Side-chain preferences of a minibinder for an FCD domain

A leucine near the end of a target helix lies against the starting binder, in a site where helical leucines mix with arginines and glutamines. The target is an FCD domain-containing protein from Solirubrobacter, and the binder is a helical minibinder of 64 residues. All structures and binding effects here come from computation, not experiment.

Target sequence: MSVSRSTSHSLRELRDDGGLDQTLQNLLRALTLNLELRSRYRVFEFEATQDGHDDTARMFRDVRAVQDEQIDRLRAALQLHLGAAGESHAL

Starting binder: SQMYEDMFKTLGEVVESAVAKGKSADEAVDLLMKFVRNPDLPEENRRIALQALSDVKEEMRRRQ

Backbone model:
């Protein structure tokens, strides 16, 4: 099977719907990392409370609340990119 | 496990959204797994995400 693997590899990476969807990969990476961190912050909040560090426990809770918004934005962006193959980017 | 629960819920919502827009659940899960298998993810996060995606696939089959 003769397939061209010439210098056009970089052009193939830049093609309009190819495997250049680094944005999908980055959205998924960011989403999974943020989900992990949020789950850890719940534990950190509990431990800070047990240690008597109420201001720090509140800080972890507050940061988790900000992360909820970030995770929702990442999820929504990922949904758009997965749906875009069937919906939008054909503009 | 909290990380697993969060991944299962969140990735499930992504797959459900894709299905609502006309993609097959299998296609959506397989695409997400392709990106999760990329070595740029920390190994633990990759393993948990793959397990969650596998479970989402089974859940979507059960609901279909």
């Amino acid at each position: 099977m003769s397939v061209s693997r010439s210098t056009s590899h970089s052009l193939r990476e830049l093609r309009d719907d190819g495997g250049l969807d680094q944005t999908l990969q980055n959205l998924l990476r960011a989403l999974t990392l943020n989900l992990e961190l949020r789950s850890r912050y719940r534990v950190f909040e509990f431990e800070a409370t047990q240690d008597g560090h109420d201001d720090t426990a509140r800080m972890f809770r507050d940061v988790r609340a900000v992360q909820d918004e970030q995770i929702d934005r990442l999820r929504a962006a990922l949904q758009l990119h997965l749906g875009a193959a069937g919906e939008s980017h054909a503009l | 496990s909290q990380m697993y629960e969060d991944m299962f819920k969140t990735l499930g919502e992504v797959v459900e959204s894709a299905v609502a827009k006309g993609k097959s659940a299998d296609e959506a899960v397989d695409l997400l797994m392709k990106f999760v298998r990329n070595p740029d993810l920390p190994e633990e996060n990759r393993r948990i995400a793959l397990q969650a995606l596998s479970d989402v696939k089974e859940e979507m089959r059960r609901r279909q």

Each step edits the best design so far, the baseline. Residues belong to the binder unless I assign them to the target.

The predicted interface after M7Q is far less stable. M7, in helix 1, rests against target T32, whereas the glutamine variant cannot be placed reliably on the target. I suspect a polar amide is a poor substitute for nonpolar packing here.

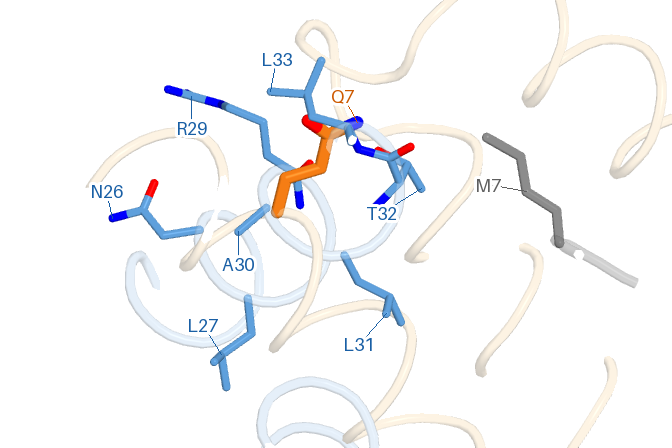
M7Q overlaid on the earlier pose near target L31, T32 and L33, with the old side chain gray, the new one orange and target residues blue. In every panel, a dashed line is a polar contact in that particular model; a bond that most other predictions lack is treated as absent in the text.

With E44K, the binder is expected to bind about as before. E44, in helix 3, has no consistent partner, and the lysine sits near the like charge of target R40. New contacts elsewhere, including a salt bridge from D6 to target R42, may offset that repulsion. Ties like this leave the baseline unchanged.

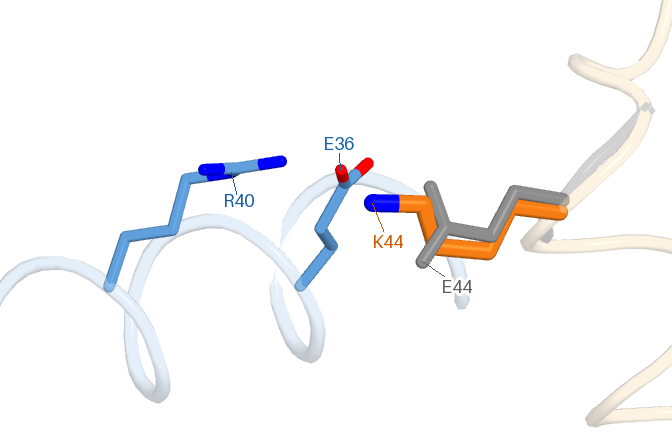
E44K beside target E36 and R40.

The way I read the prediction, P39M is a large gain for binding. The loop proline makes no lasting contact, while methionine reaches target Q25, L28 and R29. Covering that patch with a flexible nonpolar chain apparently outweighs losing the N38 hydrogen bond to target Q25 and the D40 salt bridge to target R29. M39 joins the baseline.

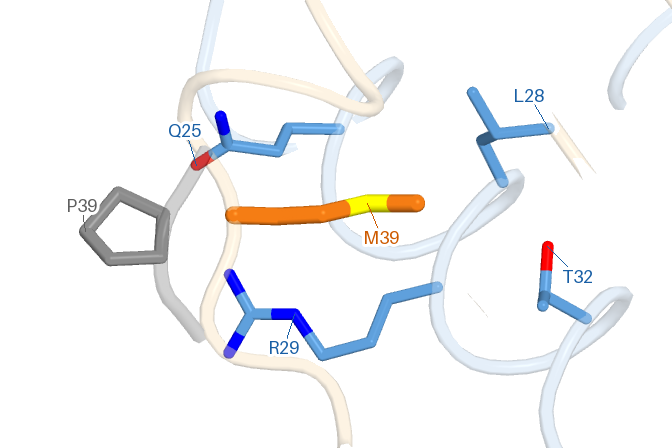
P39M with target Q25, L28, R29 and T32, the old binder overlaid on the new pose.

Against this baseline, S17K lowers predicted affinity. Both side chains lie against target Q79 from helix 1, so the contacts do not explain the drop.

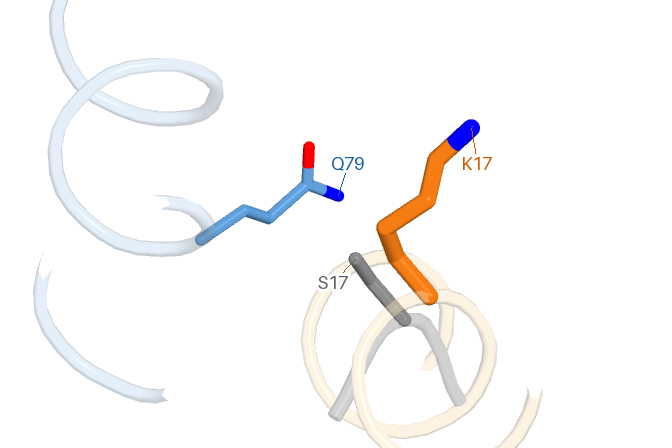
S17K next to target Q79.

In the model, Q2E seems to leave complex formation unaffected. Q2, at the start of helix 1, already touches target R42, and glutamate adds a salt bridge to it. The ion pair may only repay the cost of taking both charges partly out of water. Q2 stays.

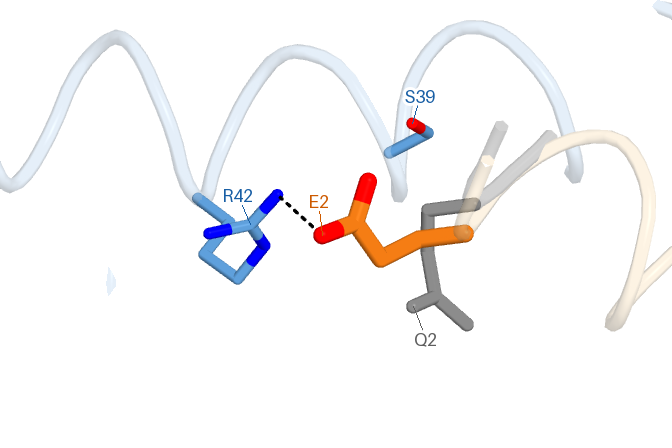
Q2E with target S39 and R42.

With K23Y, the modelled binder holds the target less firmly. K23, in the loop after helix 1, touches target G83 and hydrogen-bonds to its backbone. Tyrosine bonds to the backbone of target A84 instead and touches target G83 and L91. A lysine amine probably suits the free carbonyls at this helix end better.

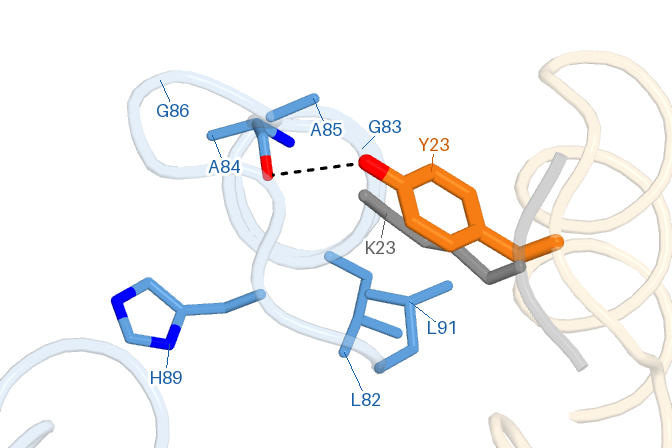
K23Y near target G83, A84 and L91.

The computed interface after V14I is about as stable as before. V14, in helix 1, meets target L78 and Q79, and isoleucine also reaches target R75, while F35 loses touch with target Q25. There seems to be room for the extra carbon but no net reward, so V14 remains.

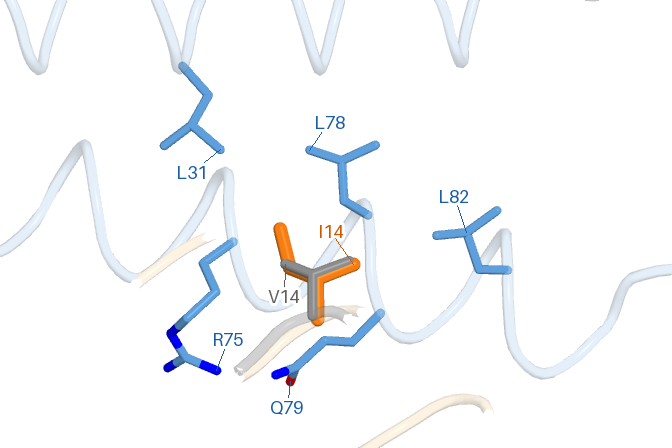
V14I among target R75, L78 and Q79.

Once F35I is made, the binder is predicted to bind more tightly. The helix 2 phenylalanine contacts target L24, Q25 and L28, and isoleucine keeps these while adding target L20. Nearby, D30 gains a salt bridge to target R15 and E27 settles against target R12, suggesting that the smaller side chain lets the helix seat better. I35 is carried forward.

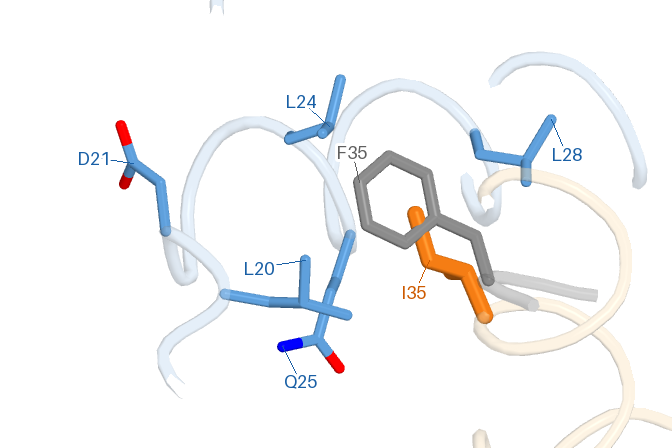
F35I facing target L20, L24, Q25 and L28.

As I see it, K23R is a predicted loss for binding. In the current baseline, K23 touches target L11 and G83, hydrogen-bonds to the backbone of target A85 and pairs with target E87. Arginine trades all this for a contact with target G86. Positive charge alone appears insufficient, and the shape of its carrier probably matters.

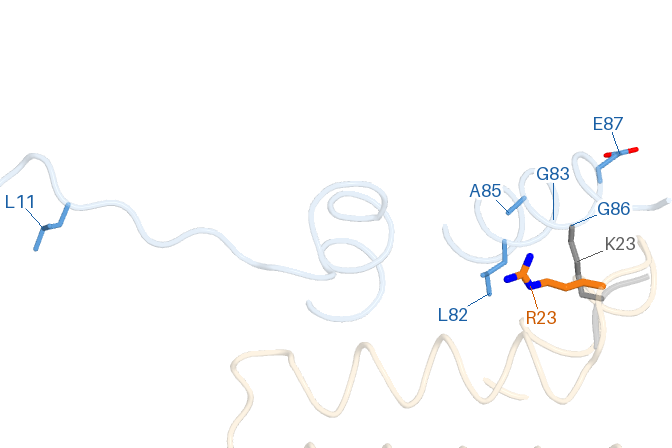
K23R with target L11, G83, A85, G86 and E87.

Compared with the baseline, E27K reduces computed affinity. E27, in helix 2, forms a salt bridge with target R12, whereas lysine finds no stable partner. The likely cause is that an attraction to the arginine has become a repulsion.

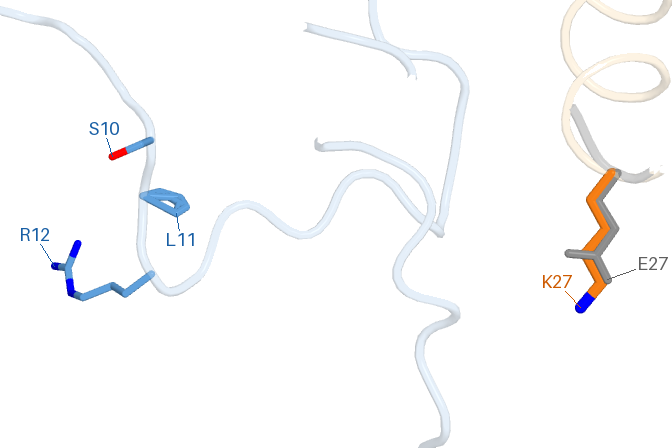
E27K beside target S10, L11 and R12.

In the prediction, A18W strongly disfavors complex formation. A18, in helix 1, sits against target L82. Tryptophan extends to target G83 and G86 as well, but K23 loses its contacts with target L11, G83 and A85. I infer that the ring crowds the lysine out.

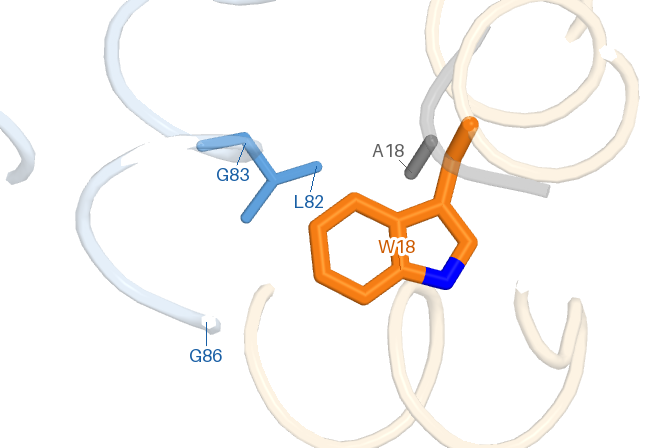
A18W against target L82, G83 and G86.

With L31F+L32K+D40E, the binder is expected to hold the target far less firmly. In helix 2 of the baseline, L31 nestles among target L11, L14, R15 and L20, and L32 meets target L82, while the loop residue D40 only grazes target R29. The variant has no dependable bound arrangement. Added bulk or charge among the leucines could be responsible, but the edits cannot be separated.

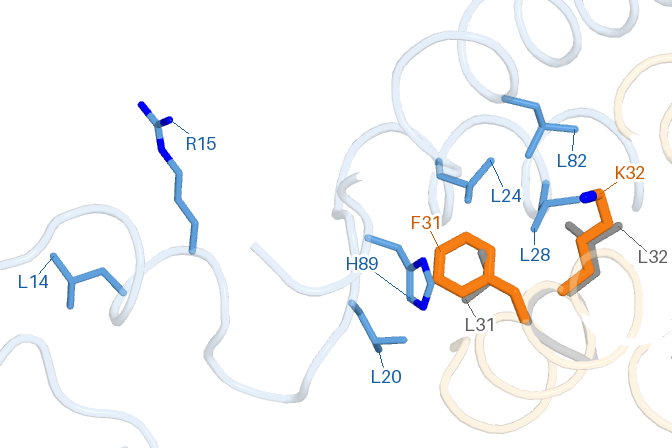
L31F+L32K near target L14, R15, L20, L28 and L82.

The modelled interface after A18E+D30E+L31E is much less stable. A18 and L31 normally face target leucines, and D30 pairs with target R15. Again the variant's placement is too uncertain to read contacts from. Burying carboxylates on a nonpolar surface is a plausible cost, though no single edit can be blamed.

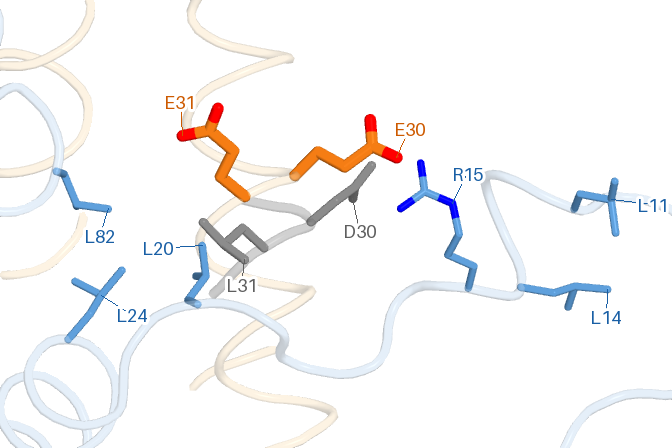
D30E+L31E with target L11, L14, R15 and L20.

With L11Y+E13Q+L41I in place, the binder is predicted to bind more tightly. L11, in helix 1, only brushes target L28 and L31, while tyrosine lies against target L28 and hydrogen-bonds to target T32. Q13 still touches target R75 but lacks the salt bridge of E13. In the loop, I41 retains target L33 and gives up target T32. The tyrosine is a tempting explanation, but the gain belongs to the set, and all three edits enter the baseline.

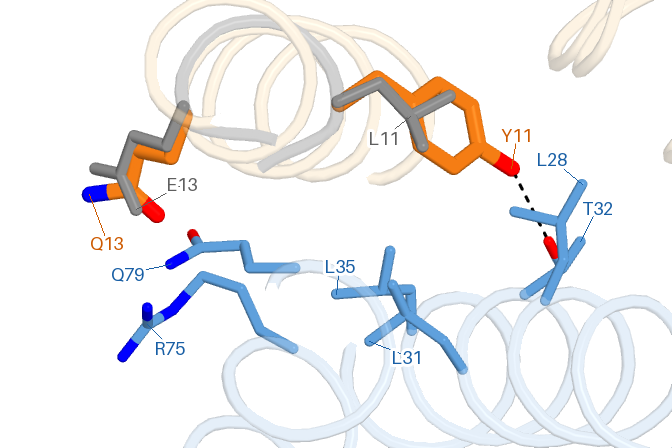
L11Y+E13Q with target L28, L31, T32 and R75.

On my reading of the model, I35W is a loss for binding. Tryptophan keeps target L24, Q25 and L28 but misses target L20, and D30 loses its close packing with target R15. This echoes the phenylalanine and suggests that aromatic bulk fits here less well than isoleucine.

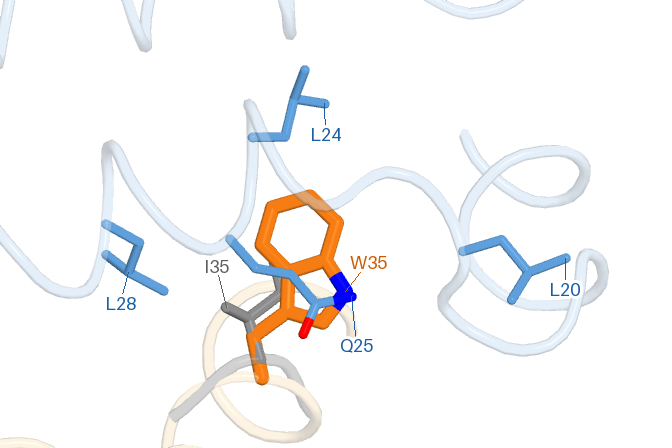
I35W facing target L20, L24, Q25 and L28.

Set against the baseline, K21I+A28M+L31F sharply lowers predicted affinity. K21, late in helix 1, hydrogen-bonds to the backbone of target Q79, while isoleucine cannot and touches target L82 instead. A28, in helix 2, skims target L11 and L82, but methionine meets target L28. F31 leaves target L11 and R15 for target L24, Q25 and L28, and K23 loses its bond to target A85. Together the edits seem to displace helix 2.

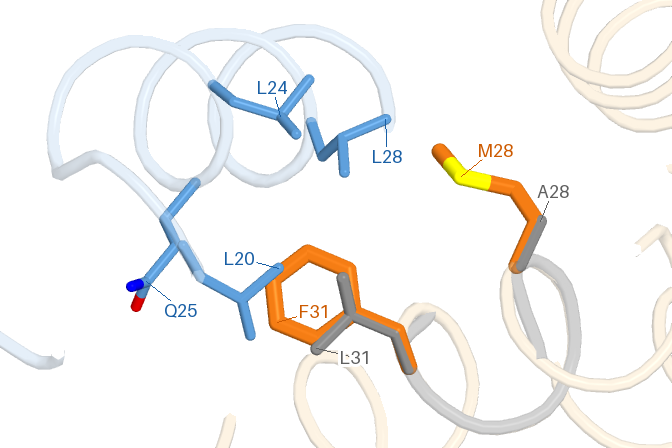
A28M+L31F with target L20, L24, Q25 and L28, the old binder overlaid on the new pose.

K21M appears to leave modelled complex formation unaffected. Methionine keeps the lysine's contact with target G83 and drops the hydrogen bond to target Q79, so that bond looks dispensable. The baseline keeps K21.

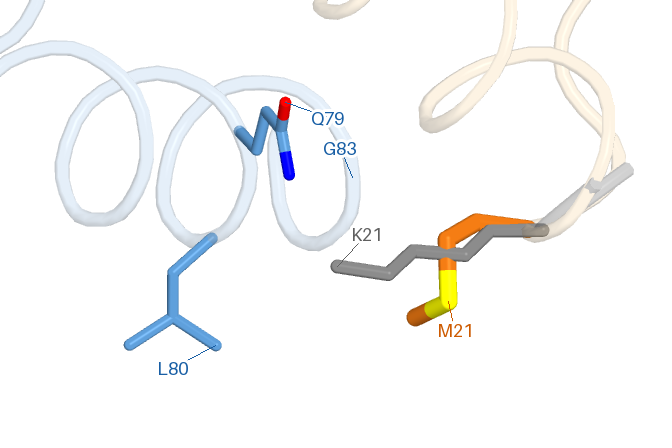
K21M beside target Q79, L80 and G83.

With A18R+E27D+V36A, the binder's computed hold on the target is far weaker. Arginine reaches beyond target L82 to target G83, and K23 loses the same partners as it did with A18W. The shorter D27 no longer pairs with target R12, while position 36, in helix 2, hardly meets target L28 either way. Crowding and the lost salt bridge may both contribute.

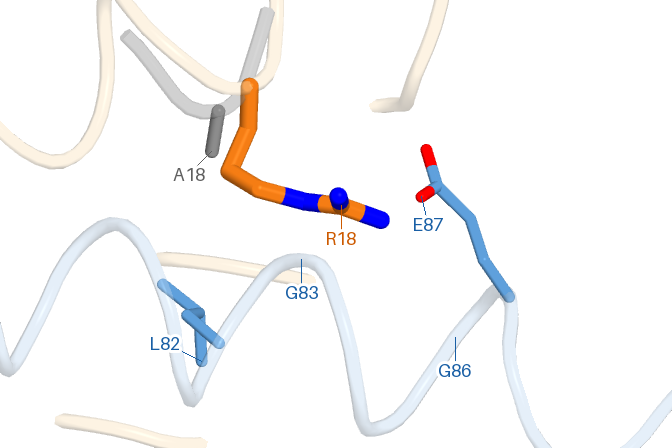
A18R near target L82, G83, G86 and E87.

The best design overall carries L11Y+E13Q+F35I+P39M+L41I. It is predicted to bind far better than the start, and its interface is modelled with confidence.

Final binder: SQMYEDMFKTYGQVVESAVAKGKSADEAVDLLMKIVRNMDIPEENRRIALQALSDVKEEMRRRQ

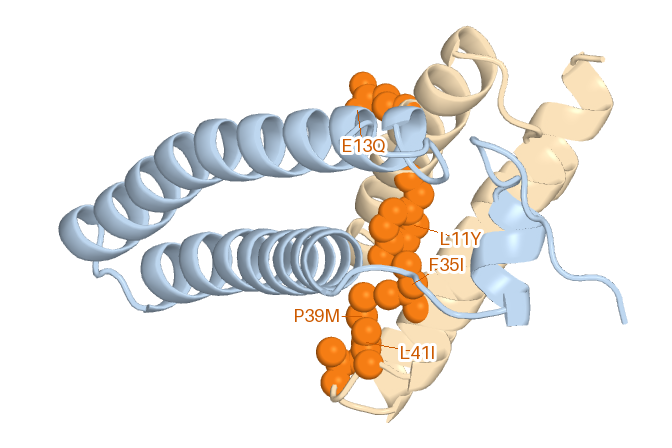
The final complex, with the target pale blue, the binder pale orange and side chains that differ from the start as orange spheres.

The predictions favor well-fitted nonpolar side chains across this target's leucines: methionine at binder position 39 against target L28 and R29, isoleucine at 35 against target L20, L24 and L28, and methionine over glutamine at 7. Y11 is supported only together with Q13 and I41, and the case for keeping L31 and L32 also rests on combined edits. Around that core, the models prefer a small residue at 18 against target L82, lysine at 23 for target A85 and E87, and glutamate at 27 for target R12.

They argue against bulk at 18, aromatics at 35, tyrosine or arginine at 23, lysine at 17 or 27, and probably charge at 31 or 32. Positions 2, 14, 21 and 44 tolerate the edits tried without benefiting, so an added contact or salt bridge is not by itself a reason to expect tighter binding.